# Single-residue changes in a nanobody designed against a bacterial thioredoxin

The target is a thioredoxin from Gammaproteobacteria, a member of a family of small redox proteins. Its site spans a stretch of strand, nearby loops and the C-terminal helix, mixing arginines with nonpolar side chains.

Target sequence: MAFARDAVAVEPEAASIAASEGWLLLEFGAPWCGHCIAAQPALQALADGQALAHVKVEDGKGRPLGRAFRVTLWPTVVLLHDGQERARVVRPRDSDDLGPLLAALARG

Starting nanobody (VHH, 113 residues): EVQLVESGGGVVQPGGSLRLSCVASRITVRDDQMAWYRQTPGNQRDWLATITIGGNELYADSVKGRFTVSRDNAKNTVYLQMNSLRPEDTALYYCRDDNYGYWGQGTLVTVSS

Computed backbone of the complex, before any changes:
Amino acid sequence: MAFARDAVAVEPEAASIAASEGWLLLEFGAPWCGHCIAAQPALQALADGQALAHVKVEDGKGRPLGRAFRVTLWPTVVLLHDGQERARVVRPRDSDDLGPLLAALARG
Amino acid sequence: EVQLVESGGGVVQPGGSLRLSCVASRITVRDDQMAWYRQTPGNQRDWLATITIGGNELYADSVKGRFTVSRDNAKNTVYLQMNSLRPEDTALYYCRDDNYGYWGQGTLVTVSS
């Protein structure tokens, strides 16, 4: 699965994320967040260009997954492989800000 | 407020080495993804290296094999070891906390023949 337009209706359990296989682009944010909106074109290009599974999760008070990933700013975008975090980016403005994710993907 | 203070910059001959330090306060570098960038006048900051929460090291192609990022959790410090320096490595070098998005003030590296 590639780029997700909408946040999932039900927040995934942390255990389900930890048990995931392959590459996963896990995005935390909110639909009203200006930085989140600004990041969407670059994230779409990445997810579609690399054929990454992409899960968009709304974060906020009482939302345990964002706390488990120590999300402090939106968007926070975490790249996982087999449930392990390989890199993250915070408030990427464009594809130039995705260097750490691309490097992690290339490393395998 | 997170504070990041870079040091270790200076003037070095081509082919020389420098080790930059970034001392962090109000965060624990073990728990965060930390990165190094550099900037020349009139240009965007260029990403160079990242040390992830899990301890993985990521590098831009321009510095692979020459630069090494590391951290010392006891000193709450991130390092950038720069070897085989070239005149084009002359720049202001910044440390960044990728979790909070804070930048240090930078430390100047000048590589001159």
């Amino acid at each position: 699965m590639a780029f997700a337009r909408d946040a999932v209706a039900v927040e995934p359990e942390a255990a389900s994320i930890a048990a995931s296989e392959g590459w996963l682009l896990l995005e935390f944010g909110a639909p009203w967040c200006g930085h989140c909106i600004a990041a969407q074109p670059a994230l779409q290009a990445l997810a579609d260009g690399q054929a990454l599974a992409h899960v968009k999760v709304e974060d906020g008070k009482g939302r345990p997954l964002g706390r488990a990933f120590r999300v402090t700013l939106w968007p926070t975008v975490v790249l996982l492989h087999d449930g392990q975090e390989r890199a993250r980016v915070v408030r990427p403005r464009d594809s130039d800000d995705l260097g750490p994710l691309l490097a992690a993907l290339a490393r395998g | 407020e997170v504070q990041l203070v870079e040091s270790g910059g200076g003037v070095v001959q081509p082919g020389g080495s420098l080790r930059l330090s970034c001392v962090a306060s109000r965060i624990t570098v073990r728990d965060d993804q930390m990165a190094w960038y550099r900037q020349t006048p009139g240009n965007q900051r260029d990403w160079l290296a990242t040390i992830t929460i899990g301890g993985n090291e990521l590098y831009a192609d321009s510095v692979k094999g020459r630069f090494t990022v590391s951290r010392d959790n006891a000193k709450n410090t991130v390092y950038l070891q720069m070897n085989s320096l070239r005149p084009e490595d002359t720049a202001l070098y910044y440390c960044r906390d990728d979790n909070y998005g804070y930048w240090g003030q930078g430390t100047l590296v000048t590589v001159s023949s």

All structures, and all judgments of how a change affects binding, are computed rather than measured. Residues are numbered sequentially along each chain, not by an antibody scheme. Each trial makes one change to the nanobody and compares it with the incumbent, the best design so far.

Trial 1. Arg96→Lys makes predicted binding much weaker. This CDR3 arginine only grazes the target's Val90, yet with lysine the model cannot place the nanobody reliably. Positive charge is preserved, so arginine's reach or hydrogen bonding may matter, perhaps in supporting the loop. The starting design remains the incumbent.

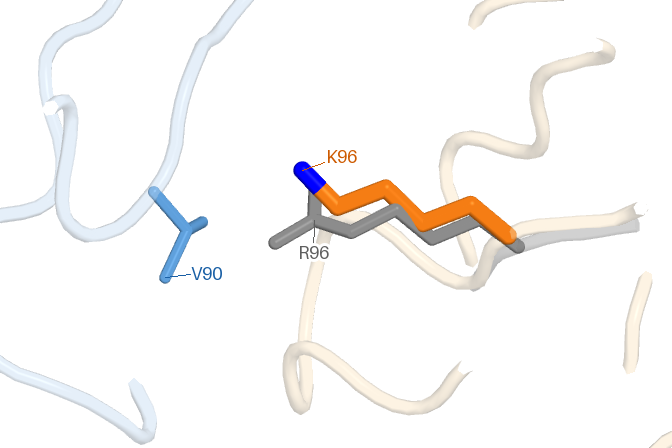
Arg96→Lys beside Val90, with the old side chain in gray, the new one in orange and target residues in blue. In every panel, a dashed line is a polar contact in that particular model; the text counts only contacts that most of the models share.

Trial 2. With Gln33→Arg, the nanobody is far less likely to bind, by the model. The CDR1 glutamine rests against the target's Ala87 and Arg88 and hydrogen-bonds to the Arg88 backbone. The variant has no dependable docked position, plausibly because a longer, charged side chain fits poorly against this strand. Gln33 stays.

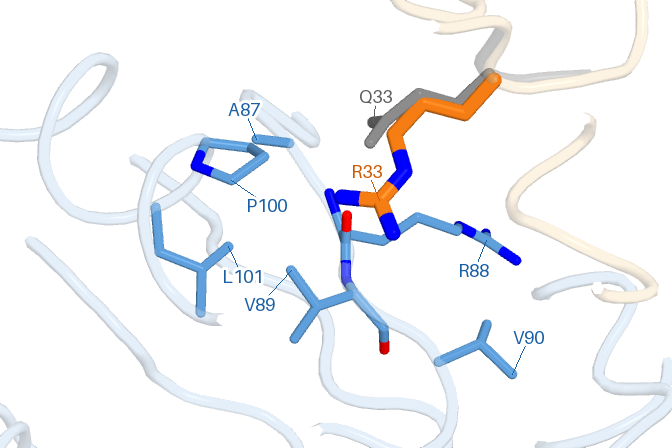
Gln33→Arg laid onto the incumbent's pose, near target residues including Ala87, Arg88 and Val90.

Trial 3. Leu58→Phe gives a much poorer predicted binder. Leucine in CDR2 lies against Pro100, Ala103 and Ala104 of the target helix, whereas phenylalanine leaves the complex uncertain. Both are hydrophobic, which suggests that this patch also selects for size and shape. Leucine is retained.

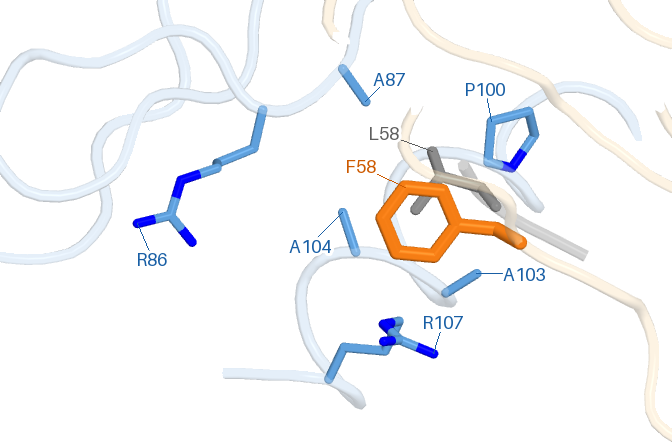
Leu58→Phe with target residues including Pro100, Ala103 and Ala104.

Trial 4. Asn99→Val is predicted to strengthen binding. This CDR3 position keeps its backbone hydrogen bond to the target's Thr72, and valine adds packing against Arg70 and Arg88, although the nanobody's Gln33 stops packing on Arg88. Arginine has a nonpolar stem beneath its charged tip, which may suit a compact hydrophobic neighbor. The variant becomes the incumbent.

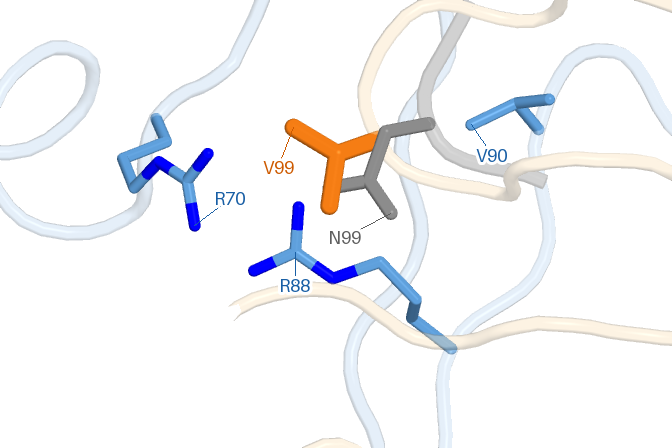
Asn99→Val with the target's Arg70, Arg88 and Val90.

Trial 5. Gln33→Tyr is predicted to weaken binding greatly. In the incumbent, glutamine still contacts the target's Ala87 and bonds to the Arg88 backbone; with tyrosine, no trustworthy complex emerges. Together with trial 2, this suggests that larger side chains cannot reproduce the amide's fit against the strand. The change is dropped.

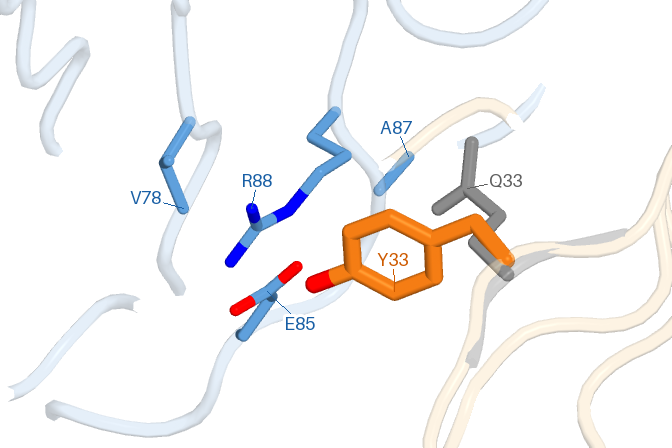
Gln33→Tyr laid onto the incumbent's pose, with the target's Val78, Glu85, Ala87 and Arg88.

Trial 6. After Leu58→Arg, predicted binding is far weaker. Leucine's packing on the target's Pro100, Ala103 and Ala104 gives way to an unresolved binding position. Arginine is larger, as phenylalanine was, and would also bring positive charge to a nonpolar patch near the target's Arg107. Leu58 again stays.

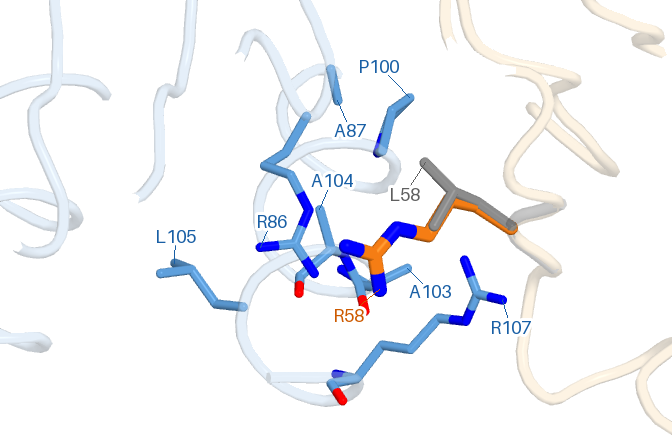
Leu58→Arg laid onto the incumbent's pose, near target residues including Pro100, Ala103, Ala104 and Arg107.

Trial 7. Gly101→Ala yields a better predicted binder. Both residues at this CDR3 position merely brush the target's Leu73, so the contacts do not explain the gain. Alanine restricts the backbone more than glycine and might steady the loop. The new incumbent carries Val99 and Ala101.

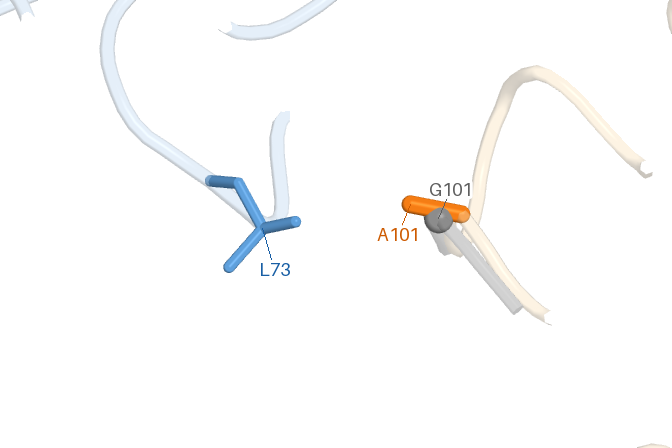
Gly101→Ala beside the target's Leu73.

Trial 8. Arg96→Asn leaves the nanobody much less likely to bind, by the model. Arginine's marginal contact with the target's Val90 is replaced by an uncertain complex, as it was with lysine. Neither a charged nor a short polar substitute serves, hinting at a structural role specific to arginine. The incumbent stands.

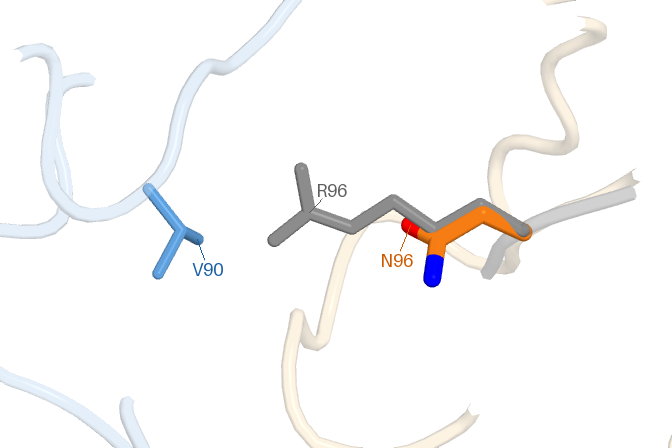
Arg96→Asn laid onto the incumbent's pose, beside the target's Val90.

Trial 9. For Thr52→Trp, predicted binding is much weaker. The small CDR2 threonine sits against the target's Arg86 and Ala87, and the tryptophan variant cannot be docked with confidence. There is probably too little room for an indole ring so close to the strand. Thr52 is kept.

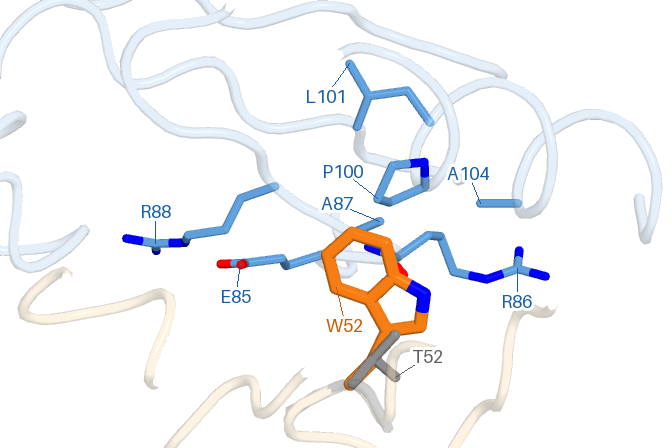
Thr52→Trp laid onto the incumbent's pose, near target residues including Arg86, Ala87 and Arg88.

Trial 10. Val99→Gln makes a poorer predicted binder. Glutamine keeps the backbone hydrogen bond to the target's Thr72, packs on that residue and bonds to the Arg70 backbone. However, valine's packing on Arg70 and Arg88 disappears, as does that of the nanobody's Gln33 on Ala87. With both asparagine and glutamine trailing valine, nonpolar contact appears more useful here than an amide. Valine remains.

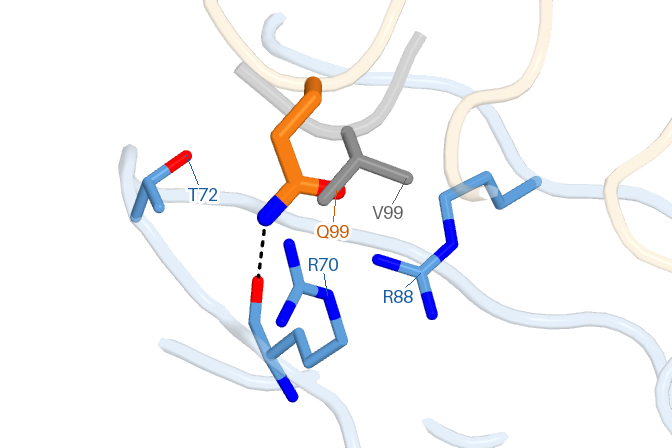
Val99→Gln with the target's Arg70, Thr72 and Arg88.

Trial 11. With Asn56→Asp, predicted binding is stronger. The CDR2 asparagine makes only glancing contact with the target's Arg86, whereas aspartate forms salt bridges with Arg86 and Arg107 and packs against Arg107. The side chains are almost the same size, so the negative charge is the likely cause. Asp56 joins Val99 and Ala101 in the incumbent.

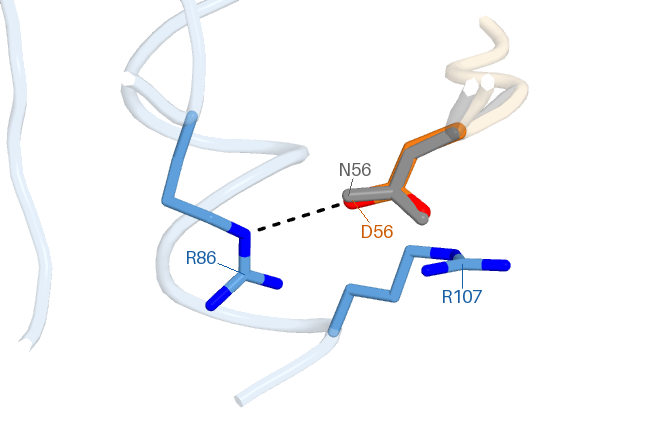
Asn56→Asp with the target's Arg86 and Arg107.

Trial 12. Ala101→Gly leaves predicted binding essentially unchanged. Alanine now lightly touches the target's Leu73 and Val90, and glycine only Leu73. This reversal does not undo the gain of trial 7, so alanine's advantage may be modest or may fade once Asp56 is present. The incumbent keeps Ala101.

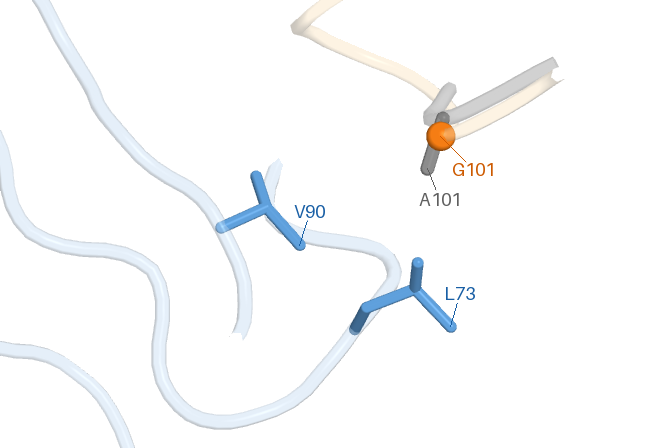
Ala101→Gly with the target's Leu73 and Val90.

Trial 13. Asp56→His is predicted to weaken binding. The salt bridges to the target's Arg86 and Arg107 and the packing on Arg107 are lost, leaving faint contact with Arg86. Histidine thus resembles the original asparagine, supporting the inference that this position benefits from negative charge. Aspartate is retained.

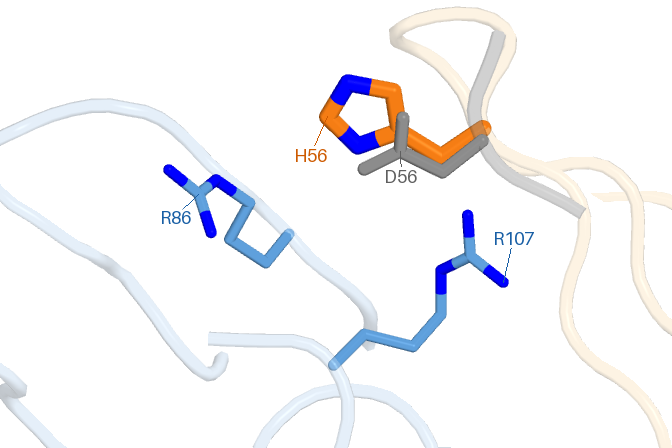
Asp56→His with the target's Arg86 and Arg107.

Trial 14. Ile53→Ser produces a far poorer predicted binder. This CDR2 isoleucine only skims the target's Arg70, Glu85 and Arg88, yet the serine variant has no reliable placement. Such light contacts do not account for the loss, though isoleucine's nonpolar bulk may help shape the loop. The change is discarded.

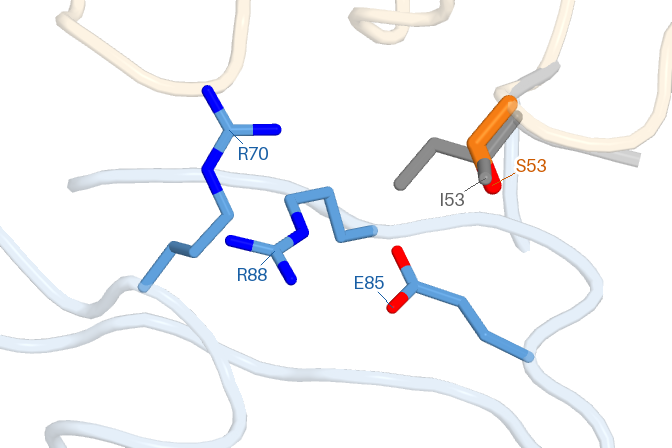
Ile53→Ser with the target's Arg70, Glu85 and Arg88.

Trial 15. Asp31→Trp makes predicted binding much weaker. The backbone hydrogen bond between this CDR1 position and the target's Arg70 survives, so the contacts leave the result unexplained. Losing a negative charge near an arginine-rich surface could contribute, as could tryptophan's bulk. Asp31 stays.

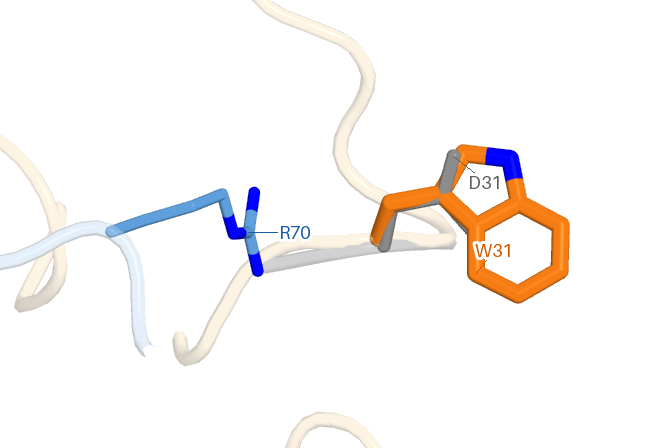
Asp31→Trp beside the target's Arg70.

Trial 16. By the model, Asp98→Phe makes the nanobody far less likely to bind. The CDR3 aspartate sits at the fringe of contact with the target's Arg88 and Val90, and phenylalanine leaves the docking in doubt. This change both removes charge and adds bulk, and the trial cannot separate the two. The incumbent stands.

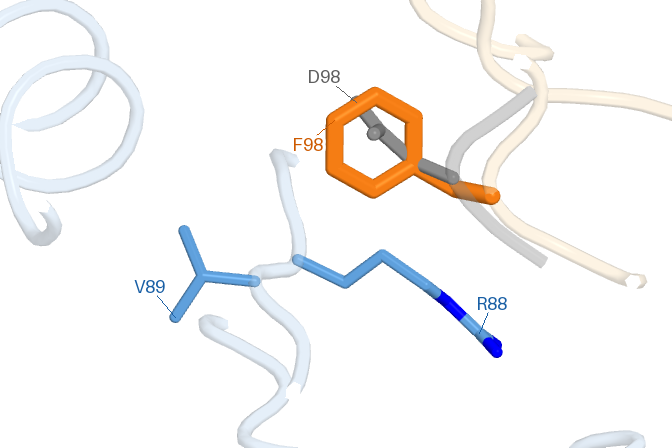
Asp98→Phe laid onto the incumbent's pose, with the target's Arg88 and Val89.

Trial 17. Asp98→Ser is predicted to weaken binding sharply. Aspartate's light contacts with the target's Arg88 and Val90 again give way to an uncertain complex. Serine is small, so crowding cannot explain both substitutions. The carboxylate itself probably matters, by complementing the target's positive charge or organizing CDR3. Asp98 is kept.

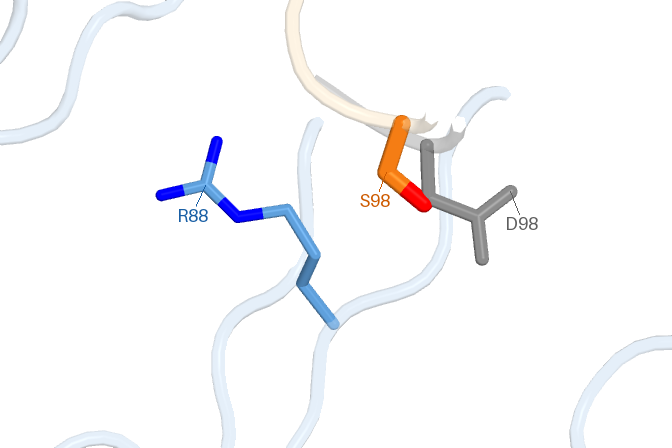
Asp98→Ser laid onto the incumbent's pose, beside the target's Arg88.

Trial 18. With Asp56→Leu, the design is a much poorer predicted binder. Leucine still packs on the target's Arg107, and the nanobody's Thr52 regains packing on Arg86 and Ala87, but the salt bridges are gone. Packing evidently does not replace charge pairing, and a nonpolar group may suit these arginine tips even less than histidine does. Aspartate remains.

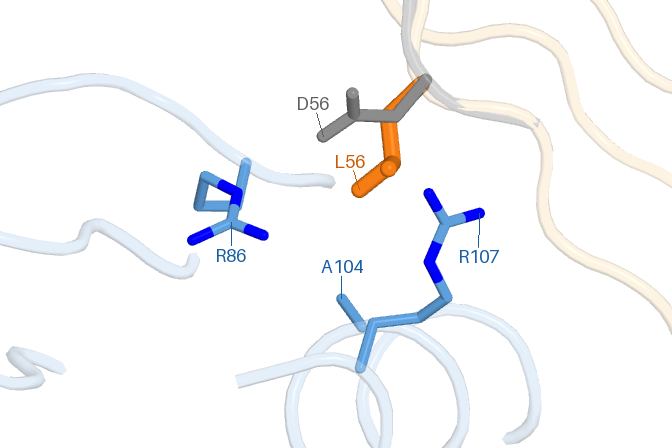
Asp56→Leu with the target's Arg86, Ala104 and Arg107.

Trial 19. Asp98→Trp gives far weaker predicted binding. In place of aspartate's slight contact with the target's Arg88 and Val90, the model finds no convincing arrangement. Phenylalanine, serine and tryptophan differ widely in size but all lack the carboxylate, the likeliest common cause. The change is not adopted.

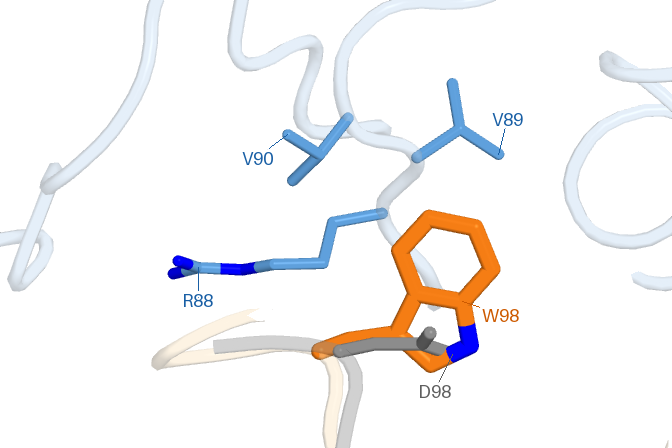
Asp98→Trp laid onto the incumbent's pose, with the target's Arg88, Val89 and Val90.

The best design overall is the incumbent from trial 11, Asn56→Asp/Asn99→Val/Gly101→Ala. Its predicted binding is far stronger than that of the start, and its interface is modelled with confidence.

Final sequence: EVQLVESGGGVVQPGGSLRLSCVASRITVRDDQMAWYRQTPGNQRDWLATITIGGDELYADSVKGRFTVSRDNAKNTVYLQMNSLRPEDTALYYCRDDVYAYWGQGTLVTVSS

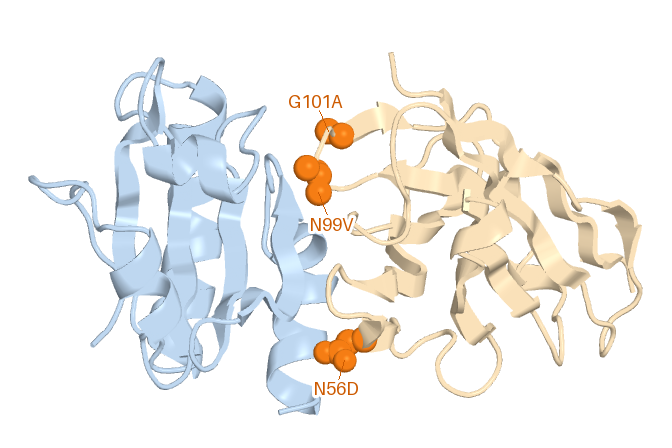
The final complex, with the target in pale blue, the nanobody in pale orange and side chains that differ from the start as orange spheres.

For this target, the predictions favor a binder that meets the arginines in two ways: an acidic residue at position 56 to pair with the target's Arg86 and Arg107, and a compact nonpolar one at 99 to pack on Arg70 and Arg88. The target's helical patch of Pro100, Ala103 and Ala104 is covered by the nanobody's Leu58 and framework Trp47, while Gln33 fits against the strand at Ala87 and Arg88. Backbone hydrogen bonds link nanobody positions 31 and 99 to the target's Arg70 and Thr72 respectively, and Tyr100 packs on Thr72. Trp47 and Tyr100 were not varied, so their requirements are untested.

The predictions also favor keeping the nanobody's Asp31, Ile53, Arg96 and Asp98 despite their limited direct contacts, while position 101 accepts alanine or glycine in the final design. They argue against larger side chains at 33, 52 and 58, amides at 99, and loss of the negative charge at 56 or 98.